A tyrosine projects from a helix in the middle of this binding site, where it meets both strands of a 63-residue minibinder. The target is the Xre-family antitoxin component of a Streptomyces toxin-antitoxin system.

Target sequence: MGVLGLLQTEDYARAVFTQRHPPHDEATIEKLVADRLSRQQLFERWPPAECSFVMEQAVVERPIGGPDVYAGQLQQLLHVGRMRNVQLQVMPTGRHEHPGLGGSFTLLIPKRKEQVGYMEVQGYPKLITDREEVRILAARYGIIRAQALTPCESLALIEKMLEKP

Starting binder: MTIEEIFEEMKKLNPDFADSPIIDAADDGIVLFSFDPKFKSKKDKKKFYKLLQKFFQKLFGSN

The two are predicted to dock like this:
């Protein structure tokens, strides 16, 4: 596993796919890398979505691909995390999810939106549309986001990782 | 279908879905997506959700 696939550089993605078991042949690896890059290109061209990403510190610290590939991946996280439409956060090692006290903050100028969830269950994609199930997932995400480092703290931590290979 | 083809089909069913959507993703595999729910019919909504599942599998799938 590694950094969120949407945020991976080409070389980092290749390193991740190369480490899989059972191993893929080289042609399959290159196809998987190309597919991952194509999803990123569409995401960068998508109209301004407001994005929140939370990654575990242990995941971001894993130097997949060796020093040069890893440094490039950290630089990509900094690049994306500095975009105005992106809130990139790191969950520090040792913190716990704390349900029930998620910091929801209400501004009463809402644009009404519908919310759905997505996850993979045993490798199968599942769209979650049940209102109660979505509400539970949203509450969990809110708690995770409240417990993570702020976006500024998260970028500072990543900068320190880049200085200390 | 390519991820771009899926995206364009989704826009046909709900032209406003891509206007300032909200994406929340954690590396434990949970994704939340918030979007404008304007559909012309329940059939269009059902078709949109099938496409949305495929779209997110391509964006966030583990492969």

That tyrosine is target Tyr141. The binder's first strand pairs with the target backbone from Glu50 to Val54, its second pairs from Glu114 to Tyr118, and its helices cover the surface nearby. All structures here are computed, and each outcome comes from comparing predicted interfaces, with nothing measured. Every swap is made in the binder, always on the best design so far.

The first design changes aspartate 24 to lysine, phenylalanine 33 to serine and serine 34 to glutamine. Predicted binding is impaired. Binder Ser33 keeps the backbone hydrogen bond to target Val116 but loses the packing that the ring supplied. That loss may outweigh the new contacts of Lys24 with target Ser52 and of Gln34 with target Gln115, though the three effects cannot be separated.

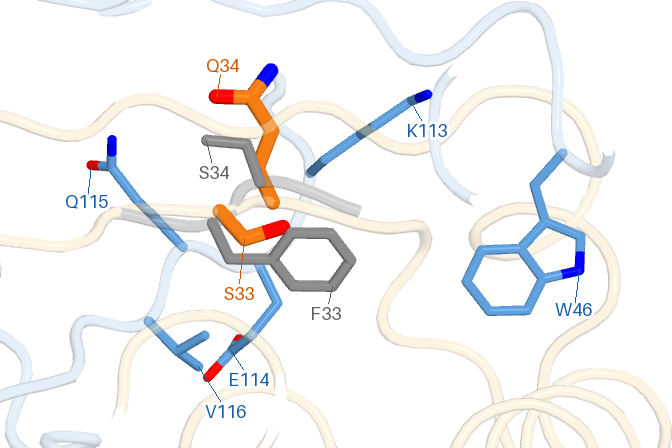
Phenylalanine 33 to serine and serine 34 to glutamine near target Gln115 and Val116, with old side chains gray, new ones orange and target residues blue. The close-ups each come from a single predicted structure, whose polar contacts are dashed; the text goes by what most predictions agree on, which may be fewer bonds.

Glutamine 53 to alanine is assessed next, and the variant is predicted to bind less strongly than the starting design. The glutamine rests against target Pro125 and Leu127 and hydrogen-bonds to the Leu127 backbone. Alanine keeps only the Leu127 packing, so the missing hydrogen bond is a plausible cost here.

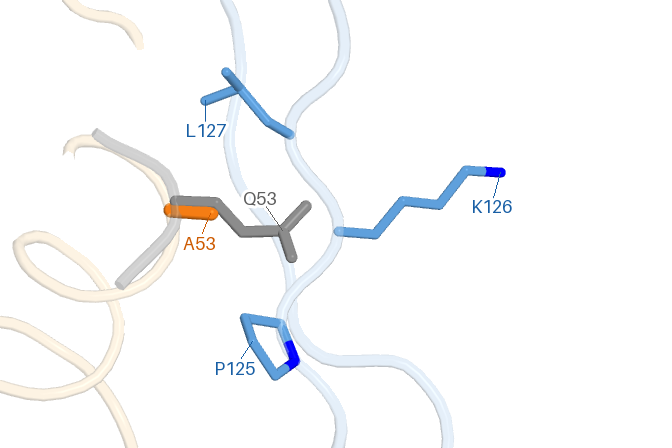
Glutamine 53 to alanine beside target Pro125 and Leu127.

The sequence with isoleucine 3 to leucine, alanine 26 to serine and aspartate 36 to glutamate is modelled as binding more tightly. Binder Glu36, one carbon longer than aspartate, reaches a salt bridge with target Arg112. Ser26 stays against target Tyr141, while Leu3 draws back from target Arg39 and Leu42. The bridge may contribute, but no swap is tested alone. All three are carried forward.

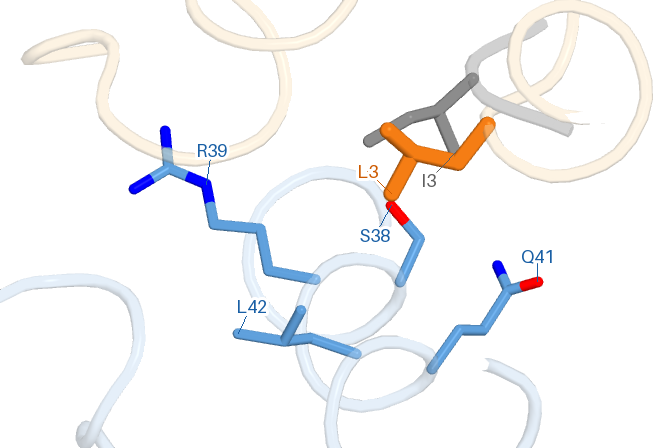
Isoleucine 3 to leucine near target Arg39 and Leu42.

With isoleucine 23 to leucine, valine 31 to methionine and proline 37 to threonine, computed affinity declines. Binder Leu23 trades target Leu42 and Ala49 for Pro48 and Phe53, Met31 still meets target Tyr118, and Thr37 loses target Lys113. The strands remain paired, which suggests a poorer side-chain fit.

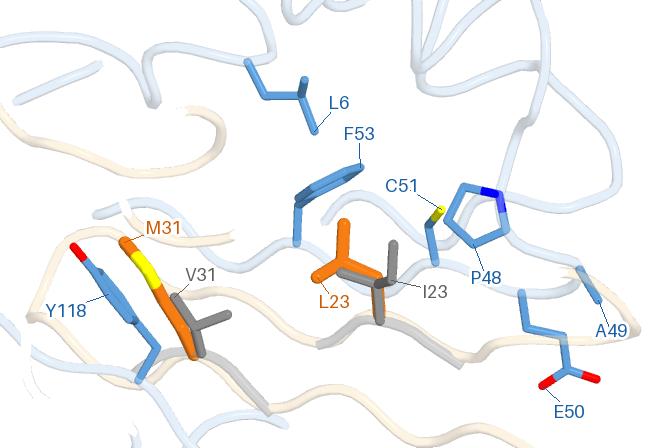
Isoleucine 23 to leucine and valine 31 to methionine, with target Pro48, Phe53 and Tyr118.

A design with glutamate 4 to glutamine, aspartate 24 to isoleucine and phenylalanine 60 to leucine comes out far behind in predicted affinity. Binder Gln4 gains a hydrogen bond to target Arg45, and Ile24 adds contact with target Ser52 and Leu107. However, Leu60 reaches only target Leu6, where the larger ring also touched Tyr118, and this may be part of the cost.

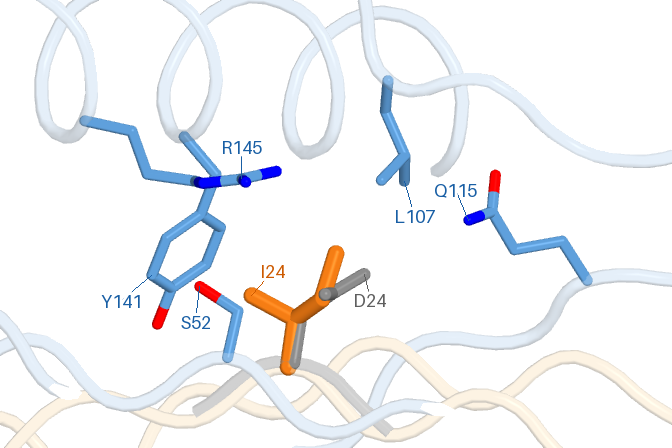
Aspartate 24 to isoleucine among target Ser52, Leu107 and Tyr141.

Swapping aspartate 27 to tryptophan, isoleucine 30 to tryptophan and serine 62 to lysine seems to hurt predicted binding badly. Both tryptophans touch more of the target, including Ile144, but binder Lys62 gives up the serine's hydrogen bonds with target Arg36 and Glu120. Extra bulk apparently does not make up for them, or may itself fit poorly.

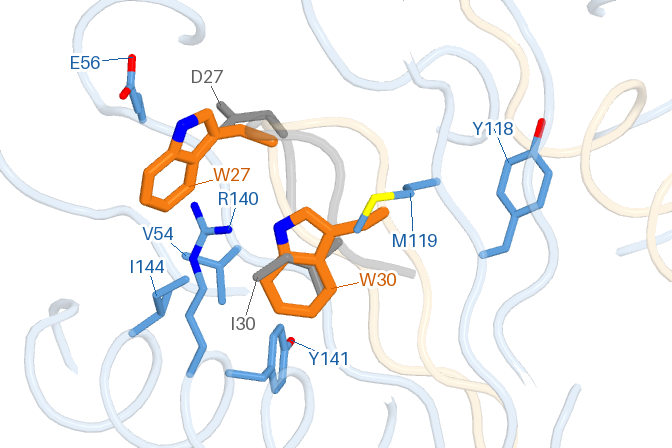
Aspartate 27 to tryptophan and isoleucine 30 to tryptophan near target Glu56, Tyr141 and Ile144.

Under phenylalanine 7 to glutamate, valine 31 to threonine and phenylalanine 33 to tyrosine, modelled binding is greatly impaired. Binder position 7 exchanges packing on target Trp46 and Pro47 for a salt bridge with Arg45. Thr31 keeps its contacts, while Tyr33 stops packing against target Val116. Each swap makes a hydrophobic side chain more polar, which probably suits these surfaces poorly.

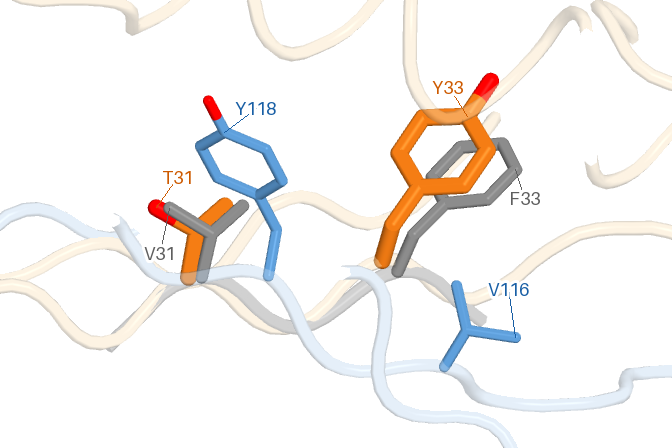
Valine 31 to threonine and phenylalanine 33 to tyrosine beside target Val116 and Tyr118.

The variant with leucine 32 to alanine, glutamate 36 to asparagine and asparagine 63 to aspartate is expected to bind far less strongly than the best design so far. Binder Leu32 fills a pocket formed by target Gln115, Leu137, Ala138 and Tyr141, and alanine is too short to do so. The salt bridge to target Arg112 and a hydrogen bond to target Arg39 also disappear, so the blame may be shared.

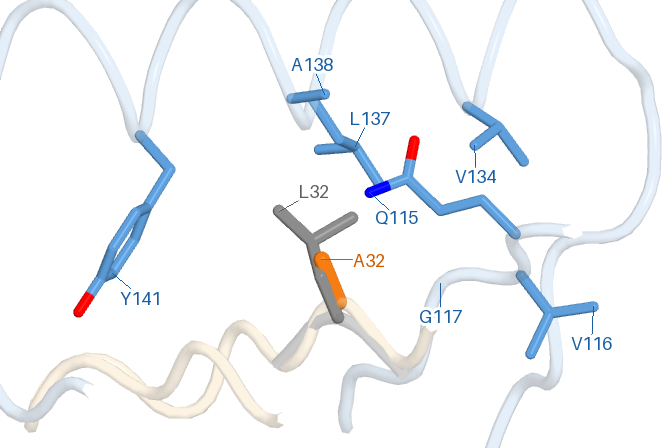
Leucine 32 to alanine among target Gln115, Leu137, Ala138 and Tyr141.

The sequence containing leucine 32 to asparagine, proline 37 to glycine and tyrosine 49 to threonine is predicted to bind much more loosely. Polar Asn32 hydrogen-bonds to the backbone of target Leu137 but loses the rest of the pocket. Binder Gly37 and Thr49 scarcely reach the target, giving up contacts with its Glu114 and Leu127, among others. These losses probably add up.

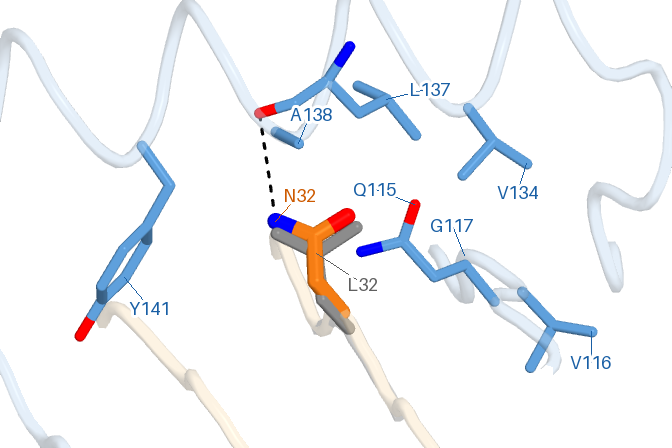
Leucine 32 to asparagine near target Leu137, Ala138 and Tyr141.

For leucine 32 to isoleucine alone, computed affinity declines. Isoleucine touches the same target residues, so the contacts do not explain the result. Because it branches closer to the backbone than leucine does, one inference is that the pocket is sensitive to shape as well as hydrophobicity.

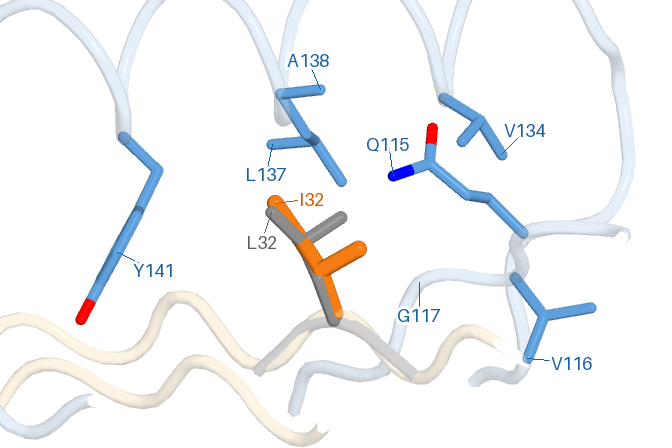
Leucine 32 to isoleucine near target Gln115, Leu137 and Tyr141.

Proline 21 to leucine comes out ahead of the best design so far in predicted affinity. Proline has no backbone NH to donate, whereas leucine does. Binder Leu21 keeps the backbone hydrogen bond with target Glu50, adds one with Ala49 and lays its side chain against Pro48. The gain likely comes from extending the strand pairing, and the swap is kept.

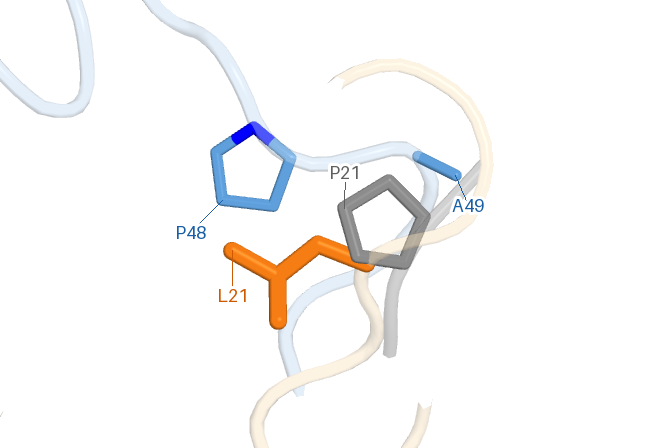
Proline 21 to leucine beside target Pro48 and Ala49.

Changing aspartate 24 to serine, serine 26 to methionine and leucine 59 to tryptophan seems to hurt modelled binding severely. Binder Ser24 and Met26 stay on target Tyr141, though Met26 loses Val54. Trp59 spreads beyond target Arg39 and Leu42 to Leu6, Phe43 and Pro48, while binder Ile23 loses its hold on Leu42. The large ring may be crowding its neighbours.

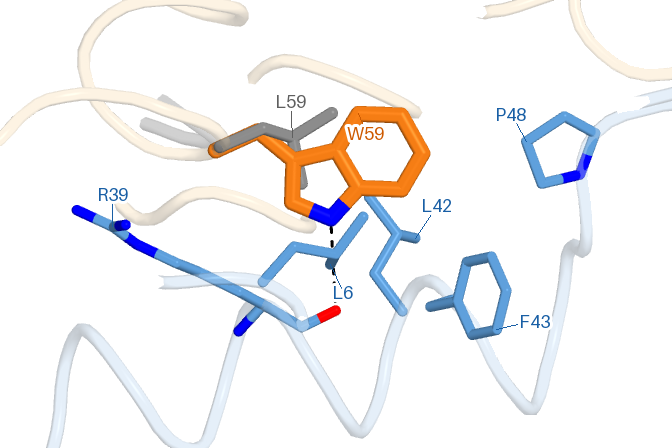
Leucine 59 to tryptophan among target Leu6, Arg39, Leu42 and Phe43.

With glutamate 4 to aspartate, aspartate 24 to phenylalanine and isoleucine 30 to methionine, predicted binding is sharply impaired. Binder Asp4 retains a salt bridge to target Arg45, Phe24 adds target Ser52, and Met30 trades target Arg140 for Leu137. Binder Ser26 leaves target Tyr141, hinting at disturbed packing there, but the contacts hardly account for so large a drop.

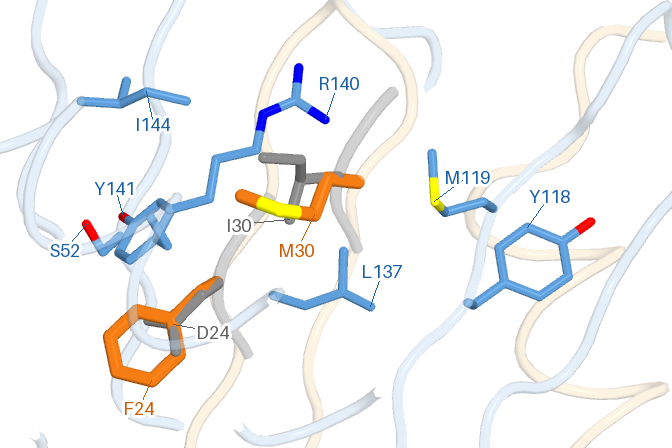
Isoleucine 30 to methionine and aspartate 24 to phenylalanine around target Ser52, Arg140 and Tyr141.

When phenylalanine 60 to lysine is assessed alone, the variant is predicted to bind far less strongly. The ring sits against target Leu6 and Tyr118, while the lysine variant cannot be placed with confidence. A charged side chain is probably unwelcome on this hydrophobic patch, and the earlier leucine design is consistent with a need for the ring's size too.

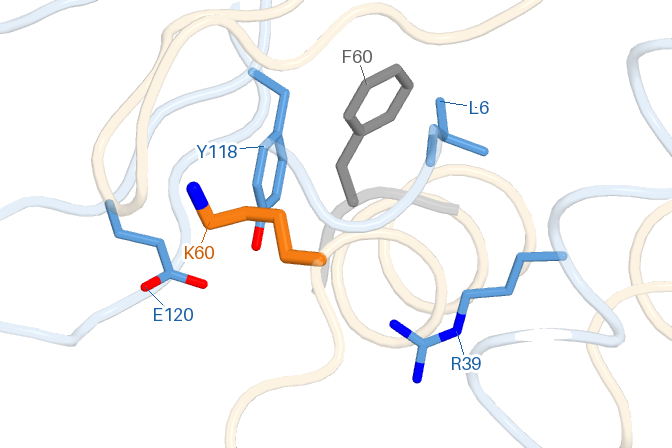
Phenylalanine 60 to lysine near target Leu6 and Tyr118.

The sequence with glutamate 4 to aspartate, aspartate 28 to asparagine and glutamine 53 to asparagine is modelled as binding about as tightly as before. Binder Asp4 keeps the bridge to target Arg45, Asn28 only grazes target Ile144, and Asn53 holds target Leu127 while losing Pro125. These conservative swaps are not carried forward.

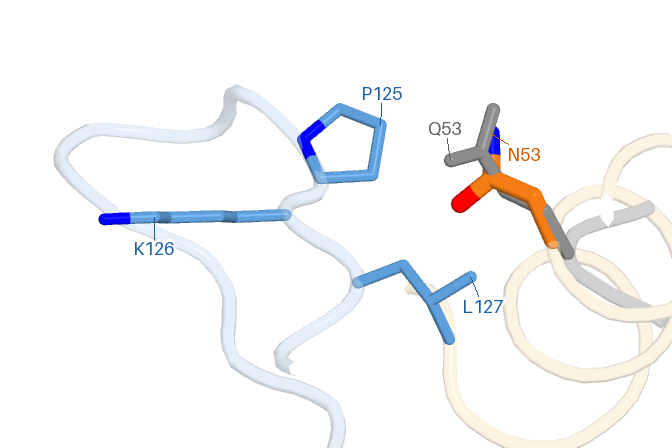
Glutamine 53 to asparagine beside target Pro125 and Leu127.

For isoleucine 22 to valine, phenylalanine 33 to isoleucine and glutamine 53 to alanine, computed affinity improves. Binder Val22 and Ile33 touch less of the target but still pack on its Glu50 and Val116 respectively, and both have the beta-branched shape that suits strands. Binder Gln57 gains a hydrogen bond to the backbone of target Gly123.

Alanine 53 was unfavorable earlier, but by now the glutamine has already lost its hydrogen bond to target Leu127, and alanine preserves the packing on Pro125 and Leu127. A swap's cost can thus depend on its background. All three are kept, with none credited alone.

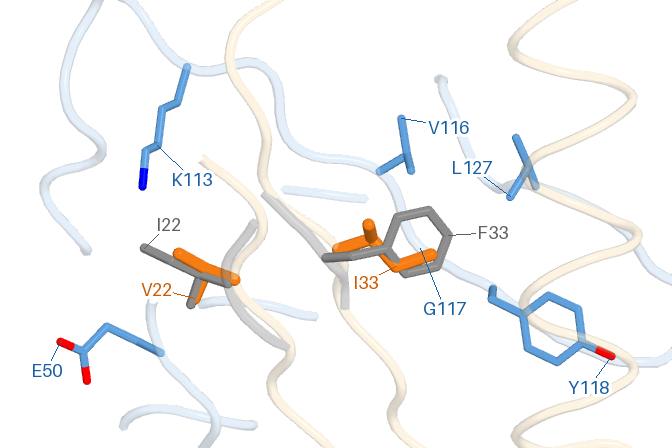
Phenylalanine 33 to isoleucine and isoleucine 22 to valine, with target Glu50, Lys113 and Val116.

Phenylalanine 35 to tyrosine seems to do next to nothing for predicted binding. Either residue pairs with the backbone of target Glu114 and rests against it, and the added hydroxyl finds no target partner. Phenylalanine stays.

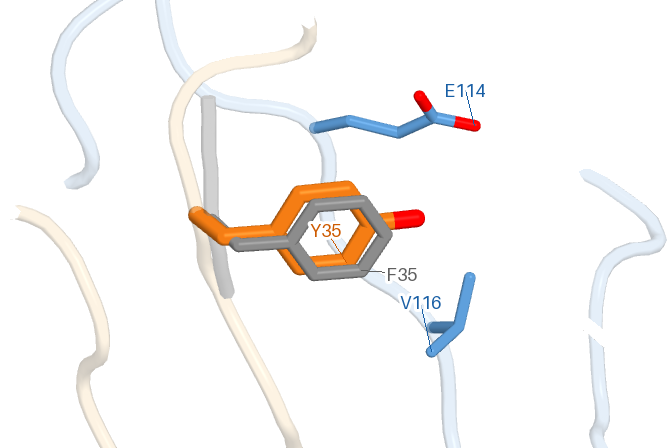
Phenylalanine 35 to tyrosine beside target Glu114 and Val116.

The best design overall carries Leu3, Leu21, Val22, Ser26, Ile33, Glu36 and Ala53. It is predicted to bind far better than the start, with a confidently modelled interface.

Final binder: MTLEEIFEEMKKLNPDFADSLVIDASDDGIVLISFEPKFKSKKDKKKFYKLLAKFFQKLFGSN

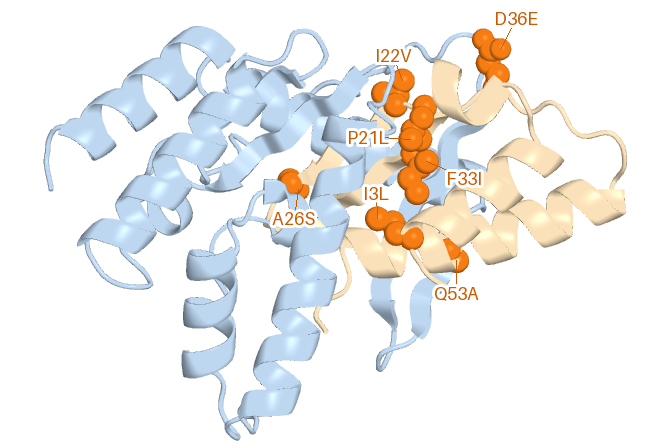
The whole final complex, with the target pale blue, the binder pale orange and side chains that differ from the start as orange spheres.

For this target, the predictions favor a binder that pairs with two of its strands, from Ala49 to Val54 and from Glu114 to Tyr118, helped by a residue at binder position 21 that can donate a backbone hydrogen bond. The clearest side-chain preferences are leucine at binder position 32, in the pocket beside target Tyr141, and phenylalanine at 60, against target Leu6 and Tyr118.

More tentatively, because the swaps came in groups, they favor hydrophobic residues at binder positions 7 and 33, tyrosine at 49 and glutamate at 36, although the final model shows that glutamate against target Lys113 without its Arg112 salt bridge. Binder position 35 accepts either phenylalanine or tyrosine, and the choice at 53 appears to depend on context. The predictions disfavor shrinking the hydrophobic anchors or making them polar, and designs with bulky residues at binder positions 24, 27, 30 or 59 fare poorly even when those residues touch more of the target.